Editing a nanobody against a death-on-curing family toxin

The target is a type II toxin-antitoxin system death-on-curing family toxin from Pontimonas sp., possibly one domain of it: MTRFLDLEDALRQVKYLGFHVRDLGLLQGCLARPETTLFGEEAYSTLSHKAAALLHSVATSHPLIDGNKRTAWALLVTFLAMNDREVITSADEGLEFVLAVATNTLELDEIAQWLSDRLEVSPLH

The starting binder is a nanobody: QVQLQESGGGLEQAGDSLRLSCAASGLTDFPIISGWFRQAPGKEREFVAYIFANVSSSYYTNSVKGRFTISRDNAKNTVYLQMNSLKPEDTAVYYCARNVLDLSNEVFERYYYWGQGTQVTVSS

The predicted pose of the binder on its target:
């Protein structure tokens, strides 16, 4: 069963990072996107697709005044950790990826594939 | 860089309680998970409990559920393990660990830090 971030979880992380919400409803919408259903089916059926939807939503819809890319990544990392996974990337590769997501250079399936290729089981388990 | 220091270990009798502390110091970072592991003599290190820094969730290995409680004090940058109803099989060196996201880079690197360990001995 996939575990999802709720608004209170996200607000704690935004506060911890020192950023400020610009649009609370938009943030809530970003957090809800991974759970989207269409005609009774999950729109994002794998953990990687759910993670991709979350990252893309926060990075591109700008729910915060600033720090949307950094927050999108922090929320992604936390979401994956809640589901016993971590994403492994170098600093250069990760930066290039997040910039590509934020500028809509990648399709959602491409975002999910990039994540899927780099997911590992969390070492704390 | 983050440094972890465990404290609170000691010699207890079965049925007693003990509280371990894990104080973190060093550079500011974005903590993901803090946890406790233990290693008994002649055995592999095993997971005990972990707690998320920014999500209201904690997890326990089955043998300690209902007896141990993990908690945190963000103001003191400290994680605790409250160990109640101790058993001789809880005898081990207890290590704290912390998984963090490096805030000095805008995106990227996760690091795992380990403490030096604190001995807990439970006699019959």
């Amino acid at each position: 069963m996939t575990r999802f971030l709720d608004l209170e979880d996200a607000l704690r992380q935004v506060k911890y990072l020192g950023f400020h919400v610009r649009d609370l409803g938009l943030l809530q919408g970003c957090l809800a996107r991974p759970e989207t259903t269409l005609f009774g089916e999950e729109a994002y059926s794998t953990l990687s697709h759910k993670a991709a939807a979350l990252l893309h939503s926060v990075a591109t819809s700008h729910p915060l005044i600033d720090g949307n890319k950094r927050t999108a990544w922090a929320l992604l990392v936390t979401f994956l950790a809640m589901n016993d996974r971590e994403v492994i990337t170098s600093a250069d590769e990760g930066l290039e990826f997040v910039l590509a997501v934020a500028t809509n250079t990648l399709e959602l399936d491409e975002i999910a594939q990039w994540l899927s290729d780099r997911l590992e089981v969390s070492p704390l388990h | 860089q983050v440094q972890l220091q465990e404290s609170g270990g000691g010699l207890e009798q079965a049925g007693d309680s003990l509280r371990l502390s894990c104080a973190a110091s060093g550079l500011t970072d974005f903590p993901i998970i803090s946890g406790w592991f233990r290693q008994a003599p002649g055995k592999e290190r095993e997971f005990v409990a972990y707690i998320f820094a920014n999500v209201s969730s904690s997890y326990y290995t089955n043998s300690v559920k209902g007896r141990f409680t993990i908690s945190r004090d963000n103001a003191k940058n400290t994680v605790y393990l409250q160990m109640n109803s101790l058993k001789p099989e809880d005898t081990a060196v207890y290590y704290c660990a912390r998984n963090v996201l490096d805030l000095s880079n805008e995106v990227f690197e996760r690091y795992y830090y380990w403490g030096q360990g604190t001995q807990v001995t439970v006699s019959s």

The target site spans helical residues, including Arg12, Tyr16, Trp73 and Met82, a strand carrying Glu86, and the tail around Leu124. Numbering is sequential along each chain, not by an antibody scheme. All structures and outcomes here are computed predictions, and none comes from an assay. Each variant edits the parent, the best binder so far.

Problem: Is the predicted interaction reinforced by changing tyrosine 111 to serine?

Solution: No, it is likely left as is, and the parent stays. Neither residue at this CDR3 position makes steady contact with the target.

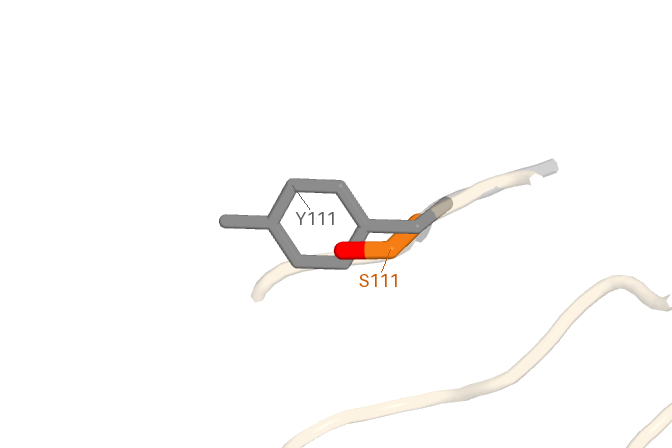
Tyrosine 111 to serine, with the old side chain gray and the new one orange; target residues, blue in other close-ups, are too distant to be drawn. These views use one predicted model apiece and draw its polar contacts as dashes; the text counts only contacts that most of the models share.

Problem: Characterise the predicted binding outcome of phenylalanine 108 to glycine.

Solution: Greatly improved binding, and this becomes the parent. The CDR3 ring rested on target Leu95, whereas glycine forms a backbone hydrogen bond to target Trp73. Binder Leu103 gains a backbone hydrogen bond to target Arg70, and binder Val107 settles against target Gly94 and Leu95. Removing the ring probably lets the loop sit closer.

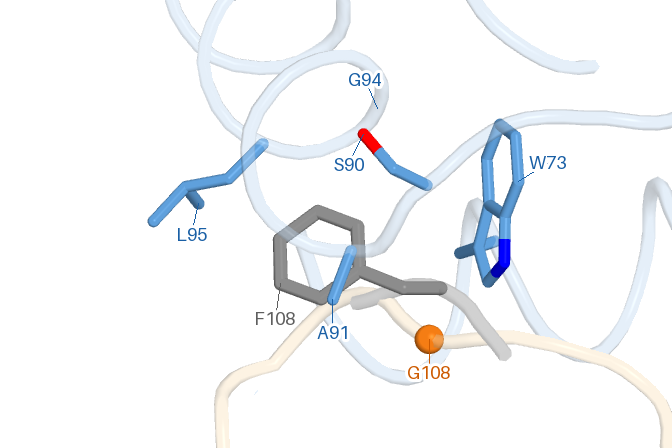
Phenylalanine 108 to glycine, near target Trp73, Gly94 and Leu95.

Problem: Is the tyrosine 112 to aspartate variant predicted to bind more strongly or weakly than the parent?

Solution: Much more weakly, so it is dropped. This CDR3 tyrosine hydrogen-bonds to target Glu86 and lies against it, Pro123 and Leu124. Aspartate keeps none of these contacts, and its charge may be unwelcome near the glutamate.

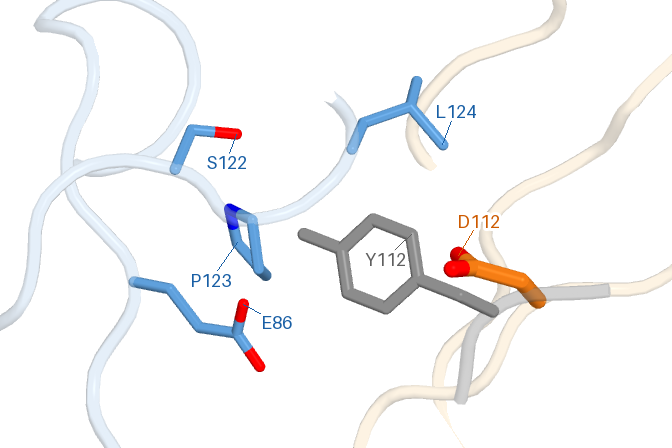
Tyrosine 112 to aspartate, near target Glu86, Pro123 and Leu124.

Problem: Is asparagine 54 to valine likely to reinforce the interaction?

Solution: No, it likely undermines it, and the parent stays. This CDR2 position keeps its backbone hydrogen bond to target Arg12 and extends its packing from Gln13 to Arg12 and Tyr16. However, binder Phe30 loses target Ala74, and binder Arg72 nears the like-charged target Arg12, which may outweigh the gain.

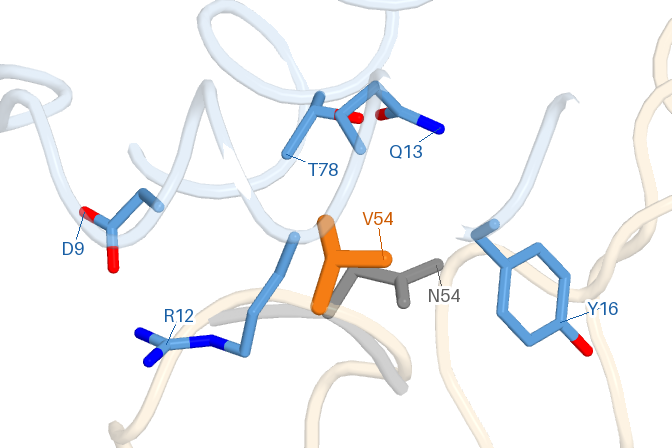
Asparagine 54 to valine, near target Arg12, Gln13 and Tyr16.

Problem: Characterise the modelled outcome of valine 55 to tyrosine.

Solution: Severely impaired binding, so valine stays. Both residues touch target Asp9 and Met82 from CDR2, and binder Tyr50 even gains a hydrogen bond to target Asp84. The contacts do not explain the loss, though the ring may be too bulky.

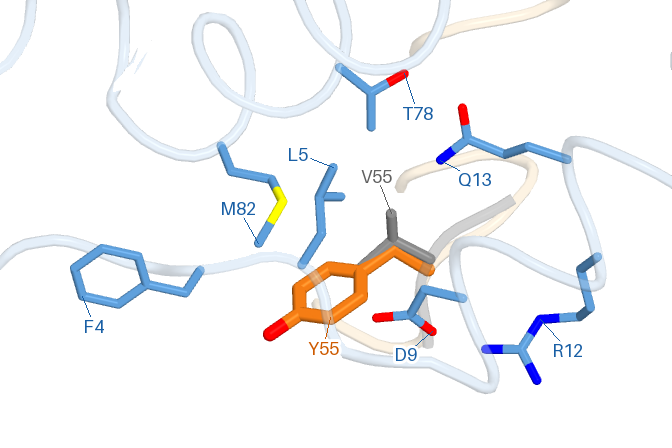
Valine 55 to tyrosine, near target Asp9 and Met82.

Problem: With tyrosine 59 to phenylalanine and leucine 101 to proline, is the variant a stronger or weaker predicted binder?

Solution: Far weaker, and it is dropped. In the parent, CDR2 Tyr59 hydrogen-bonds to target Arg3, and CDR3 Leu101 lies against target Trp73 and Val77. The variant cannot be placed reliably, so its contacts are unknown. The missing hydroxyl, the backbone constraint of proline, or both could be responsible.

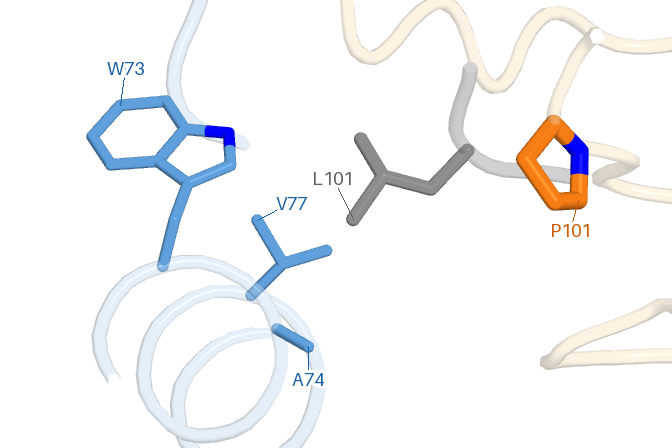
Leucine 101 to proline, laid onto the earlier design's pose near target Trp73 and Val77.

Problem: Is the interaction likely to be reinforced by arginine 110 to glutamine?

Solution: Yes, likely reinforced, giving a new parent. Glutamine keeps this CDR3 position against target Val77 and Glu86 but loses a hydrogen bond to the backbone of target Arg85. The contacts offer no clear reason for the gain; a shorter, neutral side chain may simply fit better.

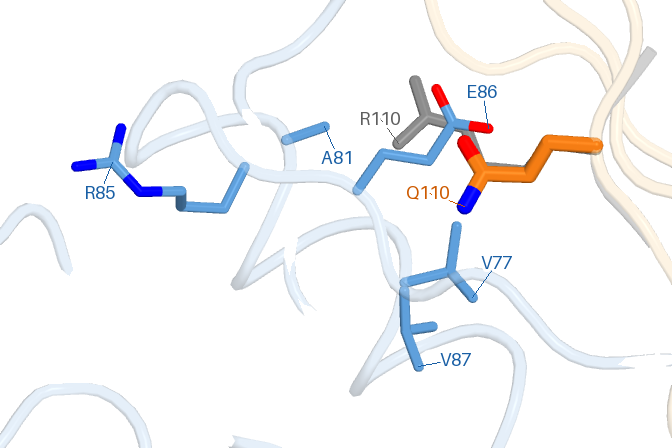
Arginine 110 to glutamine, near target Val77, Arg85 and Glu86.

Problem: Characterise the computed outcome of leucine 101 to phenylalanine.

Solution: Greatly impaired binding, so leucine stays. The ring keeps target Trp73 but loses Val77, and the backbone hydrogen bonds from binder Leu103 and Gly108 disappear. The extra bulk probably displaces CDR3.

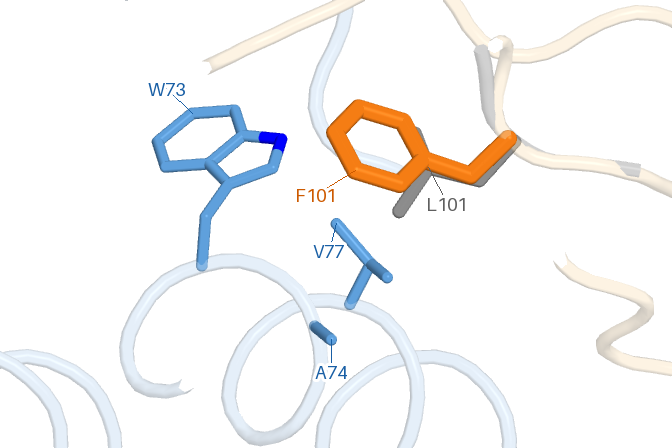
Leucine 101 to phenylalanine, near target Trp73, Ala74 and Val77.

Problem: Is the glycine 108 to leucine variant expected to be a stronger or weaker binder?

Solution: Much weaker, so glycine stays. Leucine reaches target Trp73, Gly94 and Val98 but forfeits the backbone hydrogen bond to Trp73. Binder Leu103 loses its bond to target Arg70, and binder Val107 leaves target Trp73 and Gly94. Leucine seems to take space that its neighbour fills better.

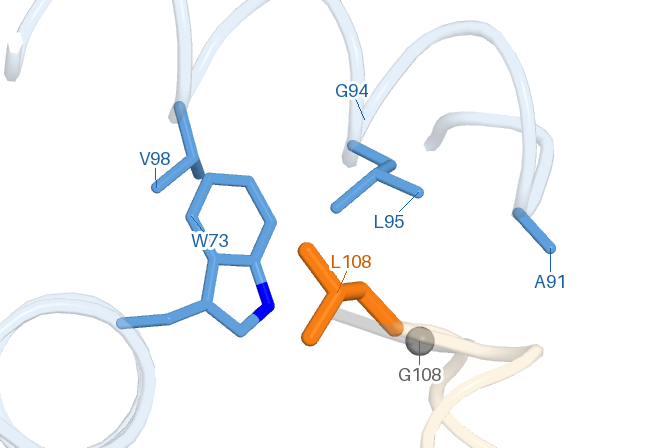
Glycine 108 to leucine, near target Trp73, Gly94 and Val98.

Problem: Is phenylalanine 30 to asparagine likely to reinforce the interaction?

Solution: No, it likely undermines it, and the parent stays. The CDR1 ring nestles among target Gln13, Tyr16, Leu17 and Ala74, while asparagine reaches only Tyr16. A small polar residue presumably covers this largely hydrophobic patch poorly.

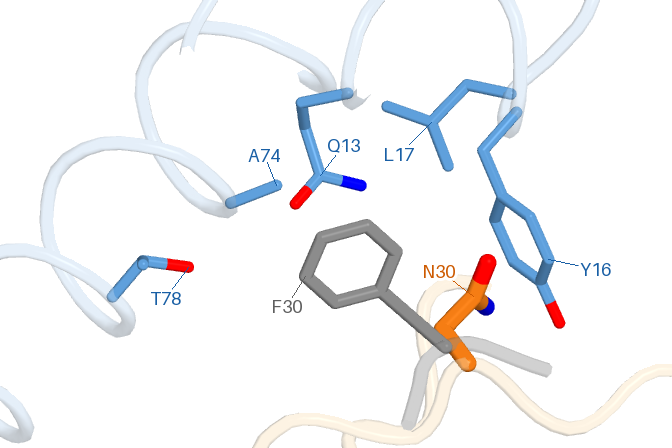
Phenylalanine 30 to asparagine, near target Gln13, Tyr16, Leu17 and Ala74.

Problem: Characterise the predicted outcome of glutamate 109 to tyrosine.

Solution: Essentially unchanged binding, and the parent stays. Glutamate rests on target Ser90, while tyrosine only grazes target Thr89 and Ala91. This CDR3 side chain appears peripheral.

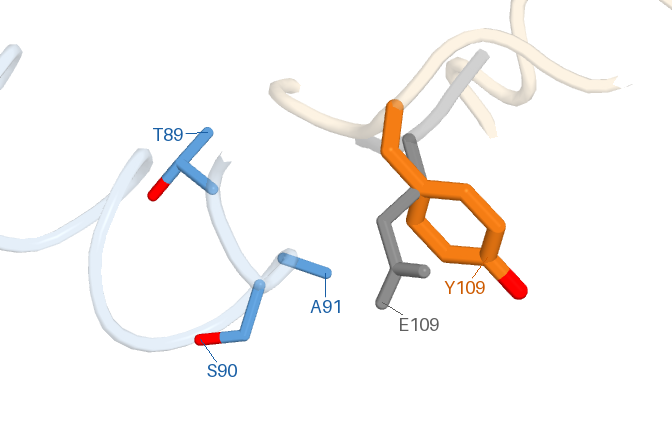
Glutamate 109 to tyrosine, near target Thr89, Ser90 and Ala91.

Problem: Is the phenylalanine 52 to leucine variant a stronger or weaker predicted binder?

Solution: Weaker, so it is dropped. Both CDR2 residues contact target Ala81 and Met82, but leucine may cover them less fully. Nearby, binder Tyr50 loses its hydrogen bond to target His125, although binder Tyr59 gains one to the backbone of target Met82.

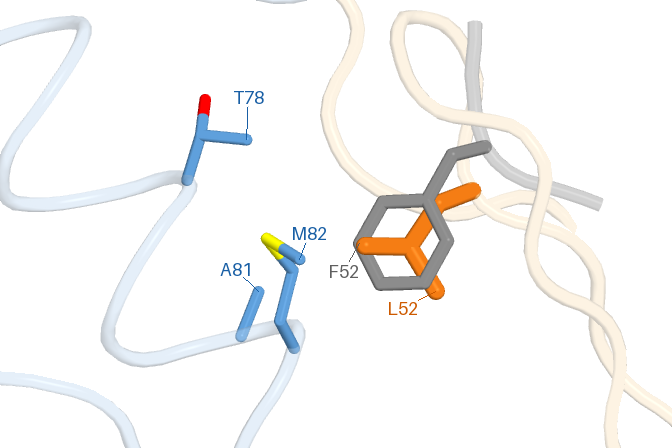
Phenylalanine 52 to leucine, near target Ala81 and Met82.

Problem: Is the interaction likely to be reinforced by proline 31 to isoleucine with tyrosine 112 to glycine?

Solution: No, likely badly undermined, and the parent stays. In CDR1, isoleucine only brushes target Tyr16, where proline packed. Glycine loses every contact the tyrosine made with target Glu86, Pro123 and Leu124. The earlier aspartate variant makes position 112 a suspect, but these edits are not separated.

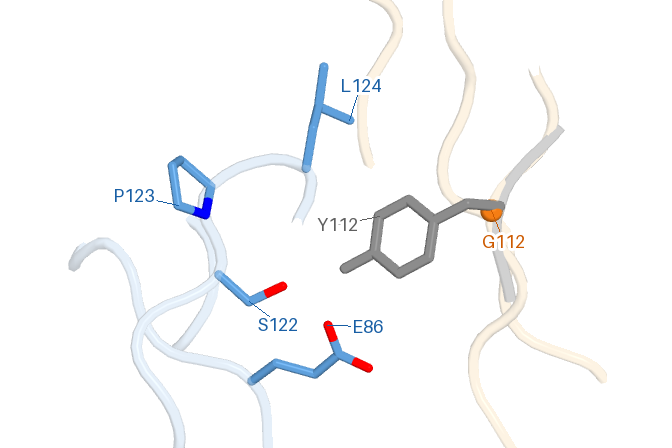
Tyrosine 112 to glycine, near target Glu86, Pro123 and Leu124.

Problem: Characterise the modelled outcome of asparagine 105 to glutamate with glycine 108 to phenylalanine.

Solution: Greatly impaired binding, so neither CDR3 edit is kept. Position 105 loses a faint contact with target Leu95. The ring at 108 touches target Arg70, Trp73, Gly94, Leu95 and Val98, yet the backbone hydrogen bonds at binder positions 103 and 108 vanish and binder Val107 loses packing. This echoes leucine at 108, although two edits are involved here.

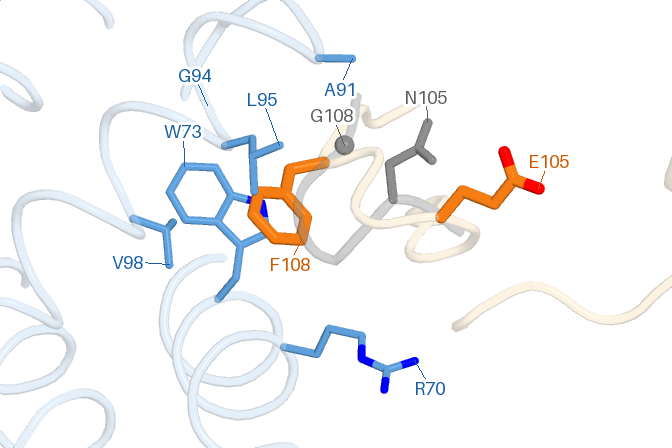
Glycine 108 to phenylalanine and asparagine 105 to glutamate, near target Arg70, Trp73 and Leu95.

Problem: With aspartate 29 to glycine and asparagine 54 to phenylalanine, is the variant a stronger or weaker predicted binder?

Solution: Stronger, and it becomes the parent. In CDR1, aspartate only grazed target Tyr16, whereas glycine makes a backbone hydrogen bond to it. Position 54, previously touching only target Gln13, adds packing against Arg12 and Tyr16 and a backbone hydrogen bond to Arg12. Binder Arg72 also no longer sits close to target Arg12. Valine made the same contacts at 54 and fared worse, so those alone cannot explain the gain, and neither edit can take sole credit.

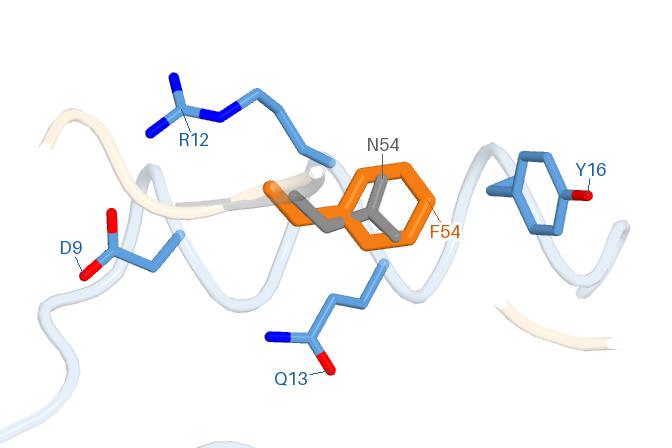
Asparagine 54 to phenylalanine, near target Arg12, Gln13 and Tyr16.

Problem: Is glycine 29 to leucine likely to reinforce the interaction?

Solution: No, it likely leaves it as is, and glycine stays. The backbone hydrogen bond to target Tyr16 gives way to a glancing contact, suggesting that this bond contributes little.

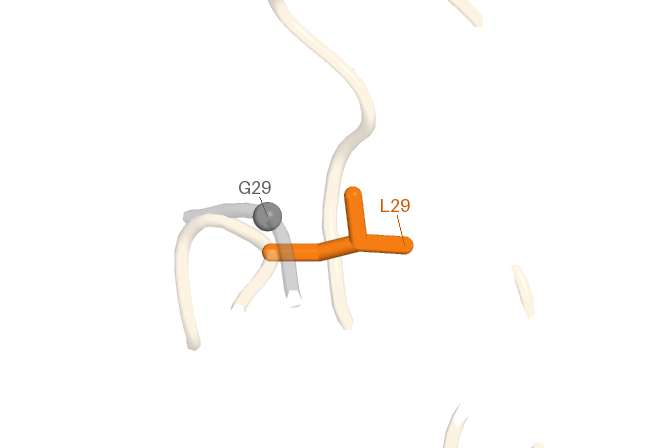
Glycine 29 to leucine, with no target residue close enough to be drawn.

Problem: Characterise the predicted outcome of asparagine 105 to glutamate alone.

Solution: Essentially unchanged binding, and the parent stays. Asparagine skims target Leu95, and glutamate skims target Arg70 and Leu95. Although the parent has since changed, this points to phenylalanine 108 as the cause of the earlier paired loss.

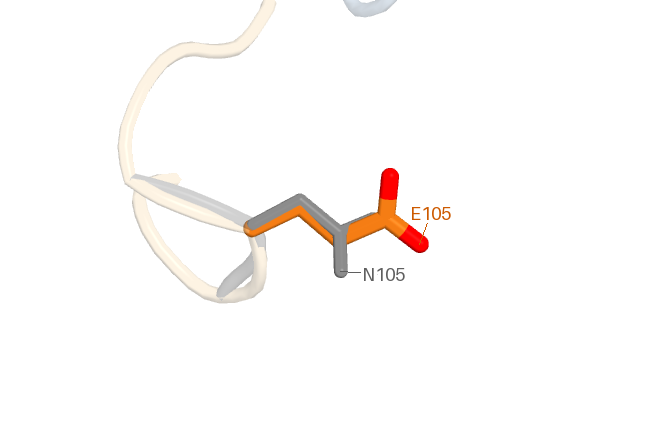
Asparagine 105 to glutamate, with no target residue close enough to be drawn.

The best design carries aspartate 29 to glycine, asparagine 54 to phenylalanine, phenylalanine 108 to glycine and arginine 110 to glutamine. It has a confidently modelled interface and is predicted to bind far better than the start: QVQLQESGGGLEQAGDSLRLSCAASGLTGFPIISGWFRQAPGKEREFVAYIFAFVSSSYYTNSVKGRFTISRDNAKNTVYLQMNSLKPEDTAVYYCARNVLDLSNEVGEQYYYWGQGTQVTVSS

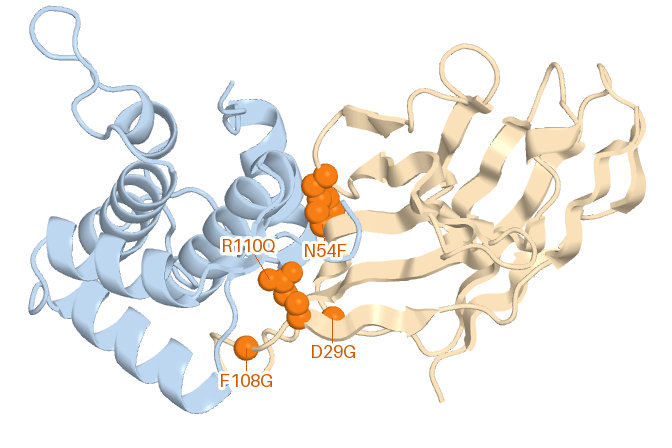
The final complex, with the target pale blue, the binder pale orange and side chains that differ from the start as orange spheres.

Against this target, the predictions favor a CDR3 lying close to the target's Arg70 and Trp73. That means glycine at binder position 108, leucine at 101, and room for Val107 to pack and Leu103 to hydrogen-bond through its backbone. They also favor glutamine over arginine at 110, and tyrosine at 112 to meet the target's Glu86 and tail.

In the binder's other loops, they favor phenylalanine at 30 against target Tyr16 and Leu17, and phenylalanine at 52 with a compact valine at 55 against target Met82. Phenylalanine at 54 is supported only alongside the edit at 29. Binder positions 29, 105, 109 and 111 tolerate the substitutions tried. Avoid extra bulk at 55, 101 and 108, and avoid shrinking the aromatic residues at 30, 52 and 112.